# Tuning a nanobody against a peroxiredoxin

The target, a thioredoxin-dependent peroxiredoxin: MLNQPVPDFELPSTRNKTFRLSDTSGKNLVIYFYPKDDTPGCTTEGQDFRDAYKEFTQFDSEIVGISRDSVKSHEKFKMKMDFPFELLSDGDESICELFGVMKMKNMYGKQVRGIERSTFVVDSRGILRREWRGVKIPGHVQEVLEYVKTLPREKHGI

The starting nanobody: QVQLVEYGGGSVQAGGYLRLSCVASGSDFRFYIMGWYRQAPGKERELVASIYVSGGTKYADSVKGRFTISRDNAKNTVYLQMNSLKPEDTAVYYCAAKSYVPSKPTYWGQGTQVTVSS

Predicted complex (target, then binder):
């Protein structure tokens, strides 16, 4: 799917809304997939995106986080962490499968199916331009920001 | 609008195999979750297998290990390889294309009959 159009999709969103990919036309979109709300790594990653959010918006870029948690769980997590961006609920894993982020992990001898921490950048025309899979959190958000700064700017946004 | 046509149905003895294919036209195949469903007489239509744009698959428990779904995006075709067929697999098999946008319609083929005799 890299350098190809992403299929349009909808997911339930925080603030009791429905997210539709085509509604982000004209802006870049950073999509980060994370395993589970309110866990140490997912909290750190979300905080890093929050702390950089203004810079992303200066480069015509929006951020959404996706996990399999419910919208109710997402609302609590977003409020607790004061995230300025929306969290999307992929309870049936359809969008996780669209991006191919489901992975079997060995956790203390058990095989556990879960989201592999991943980040994707969709450009203002809806084309998947960059992906990071198996993300290590330190320095990751800054790397995403530096990549987004290299993308073409929309005239209307400036 | 997507048009779907199934091929490869027929009659086979228990333990045999069949390969179904479904050819899509009228839209970009790459944007859909493709699936095979089946309906036996007097029963509800049920999911058999689905395959996502990225290649991820899901199967009904009754067919795991026996059936394999695959897709060829260059040919706009989805396949169902059915091995170790049982009489209870007898049904009309339907190809489906489902959007990642729930408000958009699911498109269905006309179906192909699969009959498995003892």
């Amino acid at each position: 799917m890299l350098n190809q159009p992403v299929p349009d999709f909808e997911l339930p969103s925080t603030r009791n809304k429905t997210f539709r990919l085509s509604d982000t036309s004209g802006k870049n979109l950073v999509i980060y997939f994370y395993p589970k709300d309110d866990t140490p790594g997912c909290t750190t990653e979300g905080q890093d995106f929050r702390d950089a959010y203004k810079e992303f918006t200066q480069f015509d870029s929006e951020i959404v986080g996706i996990s399999r948690d419910s919208v109710k769980s997402h609302e609590k997590f977003k409020m607790k962490m004061d995230f300025p961006f929306e969290l999307l609920s992929d309870g049936d894993e359809s969008i996780c499968e669209l991006f191919g982020v489901m992975k079997m992990k060995n956790m203390y001898g058990k095989q556990v199916r879960g989201i592999e921490r991943s980040t994707f950048v969709v450009d203002s025309r809806g084309i998947l331009r960059r992906e990071w899979r198996g993300v290590k959190i330190p320095g990751h958000v800054q790397e995403v920001l530096e990549y987004v700064k290299t993308l073409p700017r929309e005239k209307h946004g400036i | 609008q997507v048009q779907l046509v199934e091929y490869g149905g027929g009659s086979v003895q228990a333990g045999g195999y069949l390969r179904l294919s479904c050819v899509a036209s009228g839209s970009d195949f790459r944007f859909y979750i493709m699936g095979w469903y089946r309906q036996a007489p007097g029963k509800e239509r049920e999911l058999v297998a689905s395959i996502y744009v990225s290649g991820g698959t899901k199967y009904a428990d009754s067919v795991k290990g026996r059936f394999t779904i695959s897709r060829d995006n260059a040919k706009n075709t989805v396949y169902l390889q059915m091995n170790s067929l049982k009489p209870e697999d007898t049904a009309v098999y339907y190809c489906a294309a489902k959007s990642y946008v729930p408000s958009k319609p699911t498109y269905w083929g006309q179906g192909t009959q699969v009959t498995v005799s003892s």

The site lay near the target's N-terminus. It comprised loop residues M1 and Q4 through F9, strand residues E10 and R20, and a helix carrying S94, I95, E97 and L98. At the start, the binder's CDR1 lay against the loop, CDR2 against the helix, and CDR3 reached from the helix to the strands. Nanobody residues are numbered sequentially along the chain.

All structures and binding outcomes here were predicted by computer, and none was measured. Each design was built on the reference, meaning the best sequence up to that point, and compared with it.

## 1. G56K and V101R

In the binder, G56 of CDR2 only grazed target E97, while V101 of CDR3 rested on target D8, F9, E10 and R20. One would expect this variant to bind much more weakly than the reference.

No reliable pose emerged, and the starting sequence was kept. Arginine at 101 may have been uncomfortable beside target R20, but the lysine could also have contributed.

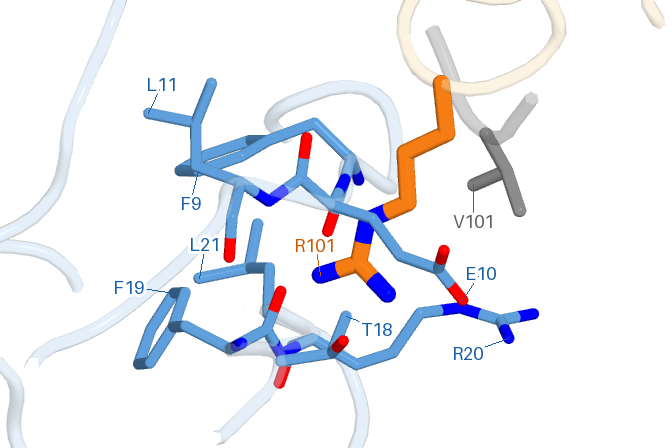
V101R laid onto the earlier pose near target F9, E10 and R20, with the old side chain gray, the new one orange and target residues blue. Only one of the repeated predictions is pictured each time, with dashes for its possible hydrogen bonds; some don't hold up in repeat predictions, and the text doesn't count them.

## 2. Y100M and V101W

Binder Y100 lay against target P7, F9, I95 and L98 and made a backbone-to-backbone hydrogen bond with E10. Its neighbor V101 covered the target's D8–E10 stretch and R20. Were the binder to take on both changes, the predicted result would be a large loss of binding.

The model could not place this variant with confidence. Removing a ring at one position while adding a bulky one at the next probably spoiled the fit of CDR3.

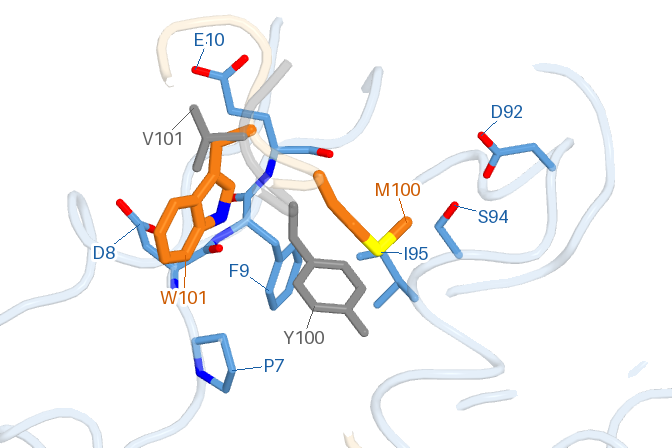
Y100M and V101W laid onto the earlier pose, near target P7, F9, E10 and I95.

## 3. K58G and Y100M

Binder K58 donated a hydrogen bond to the backbone of target D92, and Y100 sat between the target's loop and helix. My guess, from the modelling, is that this pair greatly weakens binding.

Again there was no convincing complex. Glycine could not supply the lysine's hydrogen bond, but methionine at 100, shared with design 2, was the more obvious suspect.

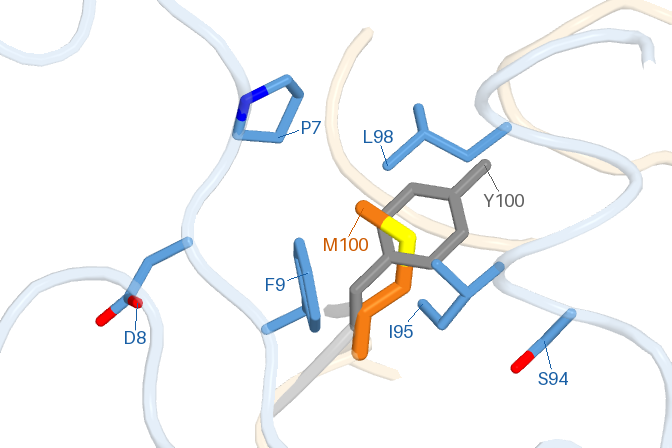
Y100M beside target P7, F9, I95 and L98.

## 4. F31L and Y100S

Binder F31, in CDR1, leaned on target P5 and P7, and Y100 touched P7 as well. The short version for replacing both rings: far worse predicted binding.

The pose was too uncertain to read. Serine is too small to cover the hydrophobic surface under the tyrosine, which could explain the result, though the effect of the leucine could not be separated out.

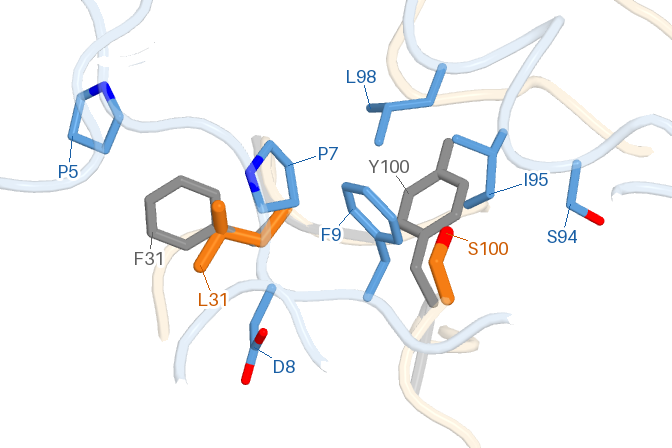
Y100S and F31L laid onto the earlier pose, near target P5, P7, F9 and L98.

## 5. S54D and Y100I

Binder S54 hydrogen-bonded to the backbone of target E97, with Y100 against nearby I95 and L98. One would expect the variant to hold the target far less tightly than the reference did.

It found no dependable pose. Aspartate would have brought a negative charge close to target E97, and isoleucine, although hydrophobic, lacks tyrosine's reach and flat face. Either might have been responsible.

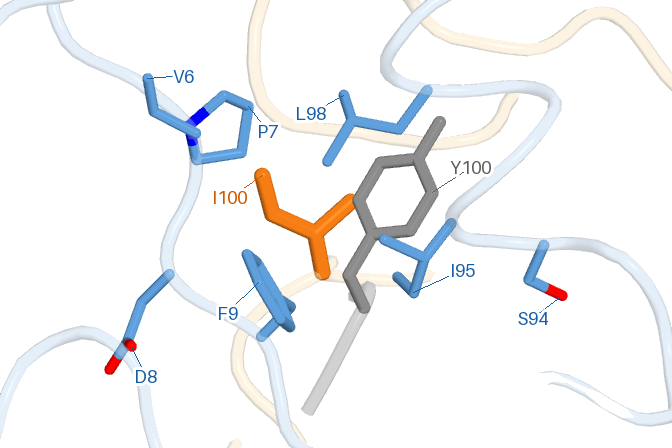
Y100I laid onto the earlier pose, among target P7, F9, I95 and L98.

## 6. F31W and S54T

These changes enlarged the binder's ring against target P5 and P7 and added a methyl to the serine bonded to the E97 backbone. Were the binder to adopt them, the expected result would be essentially no change in binding.

W31 lay on the same prolines, and T54 kept the hydrogen bond. Both changes apparently preserved the existing chemistry without adding anything useful, so the starting sequence remained the reference.

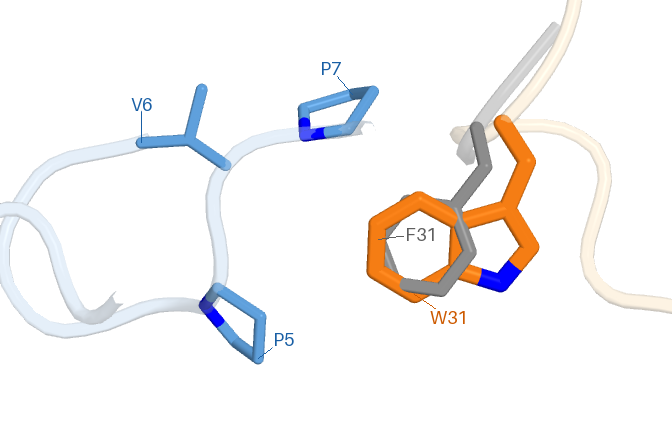
F31W beside target P5, V6 and P7.

## 7. Y52H

Binder Y52, in CDR2, lay against S94 and E97 on the target helix. My guess, following the prediction, is that histidine here strengthens binding.

H52 touched only E97, and binder Y100 lost its contact with target P7, so the contacts did not explain the gain. A smaller polar side chain may simply have sat more easily beside the glutamate. This design became the reference.

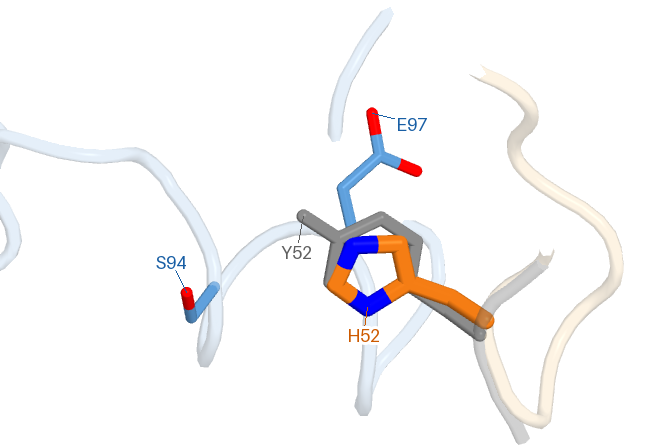
Y52H next to target S94 and E97.

## 8. Y100R

Binder Y100 now rested on target F9, S94, I95 and L98, with its backbone still bonded to E10. The short version for arginine in its place: binding was expected to be much worse.

The prediction settled on no trustworthy pose, and this time the change at 100 stood alone. A flexible, charged side chain was presumably a poor substitute for tyrosine on this mostly hydrophobic patch.

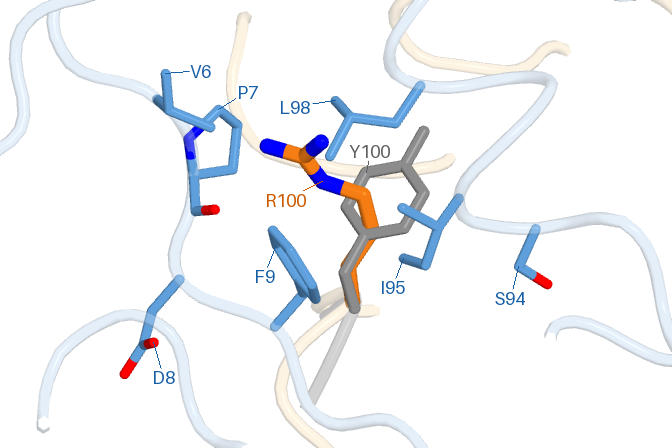
Y100R laid onto the earlier pose, among target F9, S94, I95 and L98.

## 9. F31M and H52N

Binder F31 covered target P5 and P7, and H52 leaned on E97. One would expect this variant to bind more tightly than the reference.

M31 kept both proline contacts, while N52 hydrogen-bonded to the backbone of target E97. Binder S54 shifted its hydrogen bond from that backbone to the backbone of L98, K58 gained a salt bridge with E97, and V53 reached P7. The small amide plausibly let CDR2 settle into a better polar network, although the methionine may deserve some credit. Both changes were carried forward.

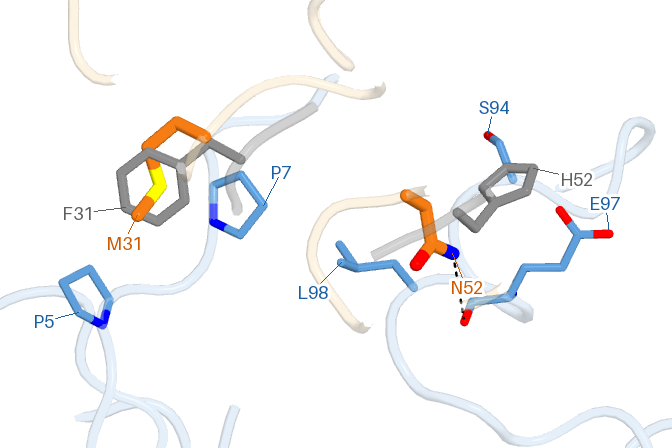
F31M and H52N with target P5, P7, E97 and L98.

## 10. M31F and S54G

Binder M31 lay on target P5 and P7, and S54 was bonded to the L98 backbone. Were the binder to take on this pair, the modelled result would be a steep drop in binding.

F31 touched the same prolines, but G54 made no lasting contact, and binder Y100 came away from target S94. I suspect the missing serine hydroxyl, though the return to phenylalanine could not be cleared.

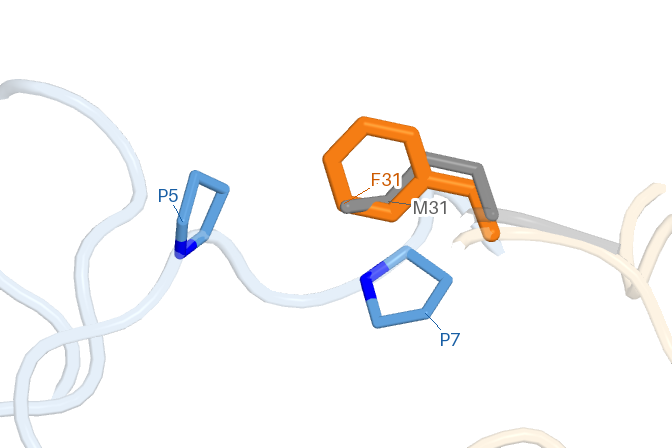
M31F against target P5 and P7.

## 11. S54F and K58H

Both binder residues gripped the target helix, S54 through the L98 backbone and K58 through its salt bridge with E97. My guess, going by the computed outcome, is that these changes weaken binding.

F54 spread over target M1, P7 and L98, while H58 only brushed E97. Binder V53 also lost target L98, and Y100 lost S94. The new hydrophobic contact apparently did not repay the hydrogen bond and salt bridge given up.

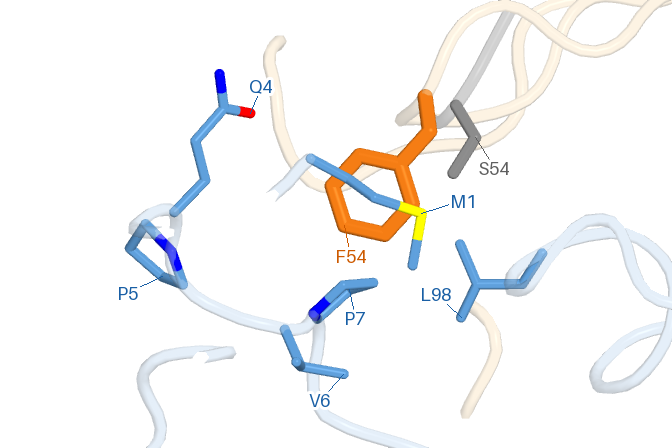
S54F among target M1, P7 and L98.

## 12. Y100N

In this reference, binder Y100 touched target P7, F9, S94, I95 and L98, alongside its backbone bond to E10. The short version for asparagine here: binding was predicted to be far weaker.

No credible pose survived this single change. Asparagine could in principle make the same backbone bond, so the loss pointed to the tyrosine side chain, whose broad surface a short amide cannot replace.

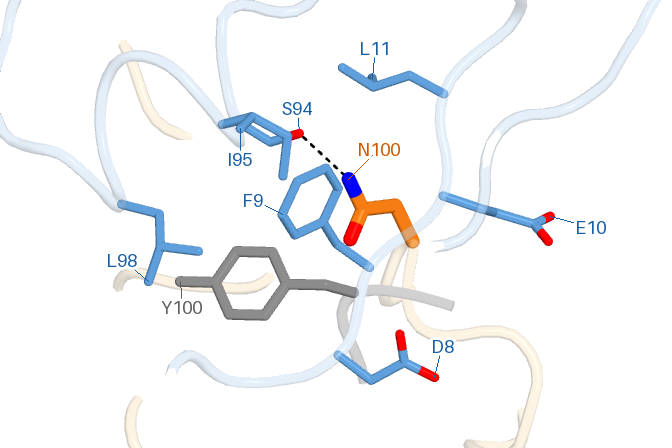
Y100N with target F9, E10, I95 and L98.

## 13. S103D

Binder S103, in CDR3, made only glancing contact with target E10. One would expect the aspartate variant to bind more weakly than the reference.

D103 formed a salt bridge with target R20, and binder K104 no longer sat close to that arginine. Both looked helpful, but the new carboxylate was also near target E10. Repulsion there, perhaps with the cost of stripping water from the charge, seemed to outweigh the benefits.

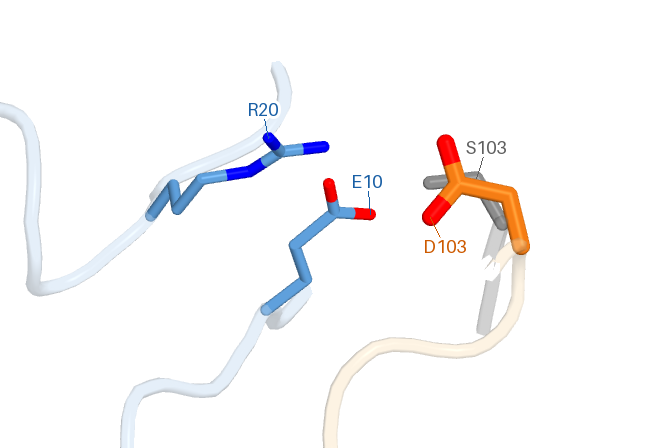
S103D near target E10 and R20.

## 14. V53A and V101I

Binder V53 touched target P7 and L98, and V101 lay across D8, F9, E10 and R20. Were the binder to take on both changes, the predicted result would be an improvement in binding.

A53 made only slight contact with the valine's former partners, I101 kept the same neighbors, and binder P102 eased off target E10. Isoleucine may have filled its space better, or alanine may have relieved crowding, but the contacts did not decide between them. The pair went into the new reference.

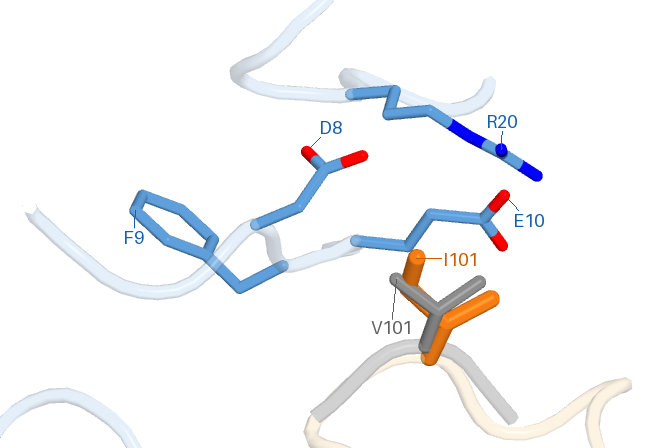
V101I against target D8, F9, E10 and R20.

## 15. M31F and Y100F

Binder M31 now touched only target P7, while Y100 lay on P7, F9, I95 and L98. My guess, based on the prediction, is that phenylalanine at both positions weakens binding severely.

The model offered no firm pose. That was striking, since Y100F removes only a hydroxyl and earlier references had carried F31. The hydroxyl may have mattered, or F31 may no longer have suited the altered interface.

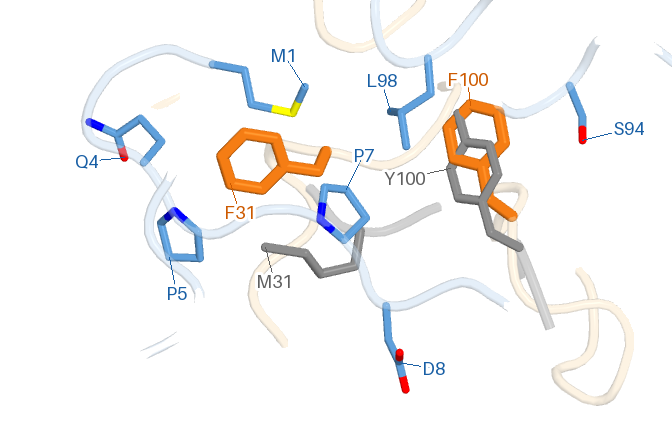
Y100F and M31F near target P5, P7, S94 and L98.

## 16. N52L

Binder N52 hydrogen-bonded to the backbone of target E97. The short version for swapping it for leucine: worse predicted binding.

L52 still lay against E97, and binder S54 picked up target M1, but the hydrogen bond from 52 was gone. Because leucine is close to asparagine in size and shape, this suggested that the position valued the polar amide as well as compactness.

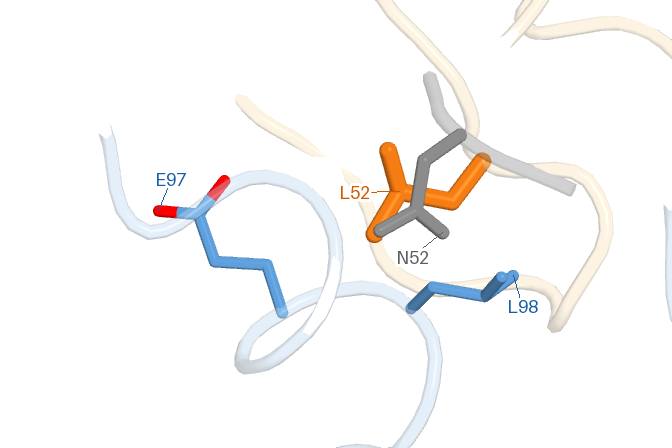
N52L beside target E97 and L98.

## 17. I101R and P102Y

Binder I101 covered target D8, F9, E10 and R20, and P102 scarcely reached E10. One would expect this variant to bind far more weakly than the reference.

R101 kept those neighbors and formed a salt bridge with target E10, but it also put its charge near R20. Y102 found no stable partner. As in design 13, pairing with one of these target charges meant approaching the other. Losing the proline may also have loosened CDR3.

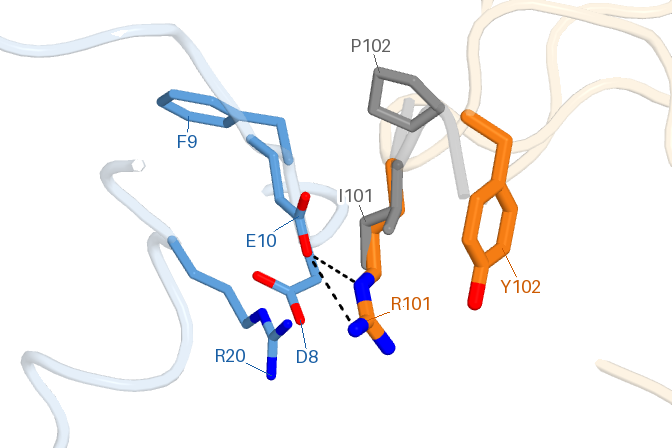
I101R and P102Y with target D8, F9, E10 and R20.

## 18. N52F and Y100F

Binder N52 was bonded to the target's E97 backbone, and Y100 occupied the patch formed by P7, F9, I95 and L98. Were the binder to take on both phenylalanines, the computed result would be a large loss of binding.

F100 kept the tyrosine's contacts and backbone bond and added target S94. F52 lay on S94 and E97 without a hydrogen bond. Binder S54 left target L98 for the E97 backbone, and K58 lost its salt bridge. The visible damage was thus in CDR2, probably from the bulky ring, though the missing hydroxyl at 100 may have added to it.

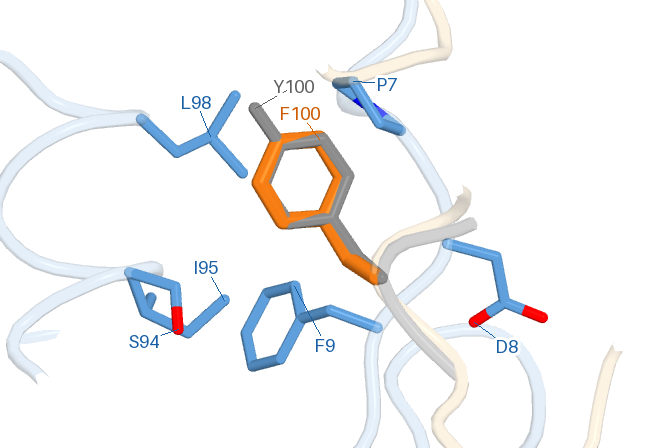
Y100F among target P7, F9, S94, I95 and L98.

## What this target wants from a binder

The best sequence was design 14: QVQLVEYGGGSVQAGGYLRLSCVASGSDFRMYIMGWYRQAPGKERELVASINASGGTKYADSVKGRFTISRDNAKNTVYLQMNSLKPEDTAVYYCAAKSYIPSKPTYWGQGTQVTVSS

It carried F31M, Y52N, V53A and V101I. Its modelled interface was confident, and it was predicted to bind far better than the starting nanobody.

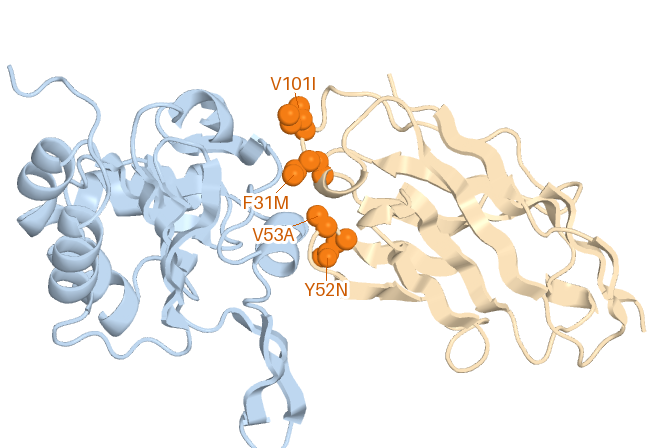
The final complex, with the target pale blue, the binder pale orange and the side chains that differ from the start as orange spheres.

Above all, the predictions favored tyrosine at binder position 100, lying on target P7, F9, I95 and L98 with its backbone bonded to E10. Every design that replaced it fared far worse, although only arginine and asparagine were tested alone. Next door at 101, they favored a branched hydrophobic residue, isoleucine or valine, over target D8–E10 and R20.

At the target helix, they favored a polar CDR2: a compact asparagine at 52 for the E97 backbone, a small hydroxyl side chain at 54 for the L98 backbone, and lysine at 58 for the E97 carboxylate. Alanine sufficed at 53. In CDR1, the best design had methionine at 31 against target P7, though larger rings could also lie there, and it kept the untested R30, hydrogen-bonded to target Q4.

The predictions argued against nonpolar replacements in the CDR2 network and against new charges at binder 101 or 103, where target E10 and R20 lie close together. An added salt bridge or a wider contact surface did not by itself mean better predicted binding.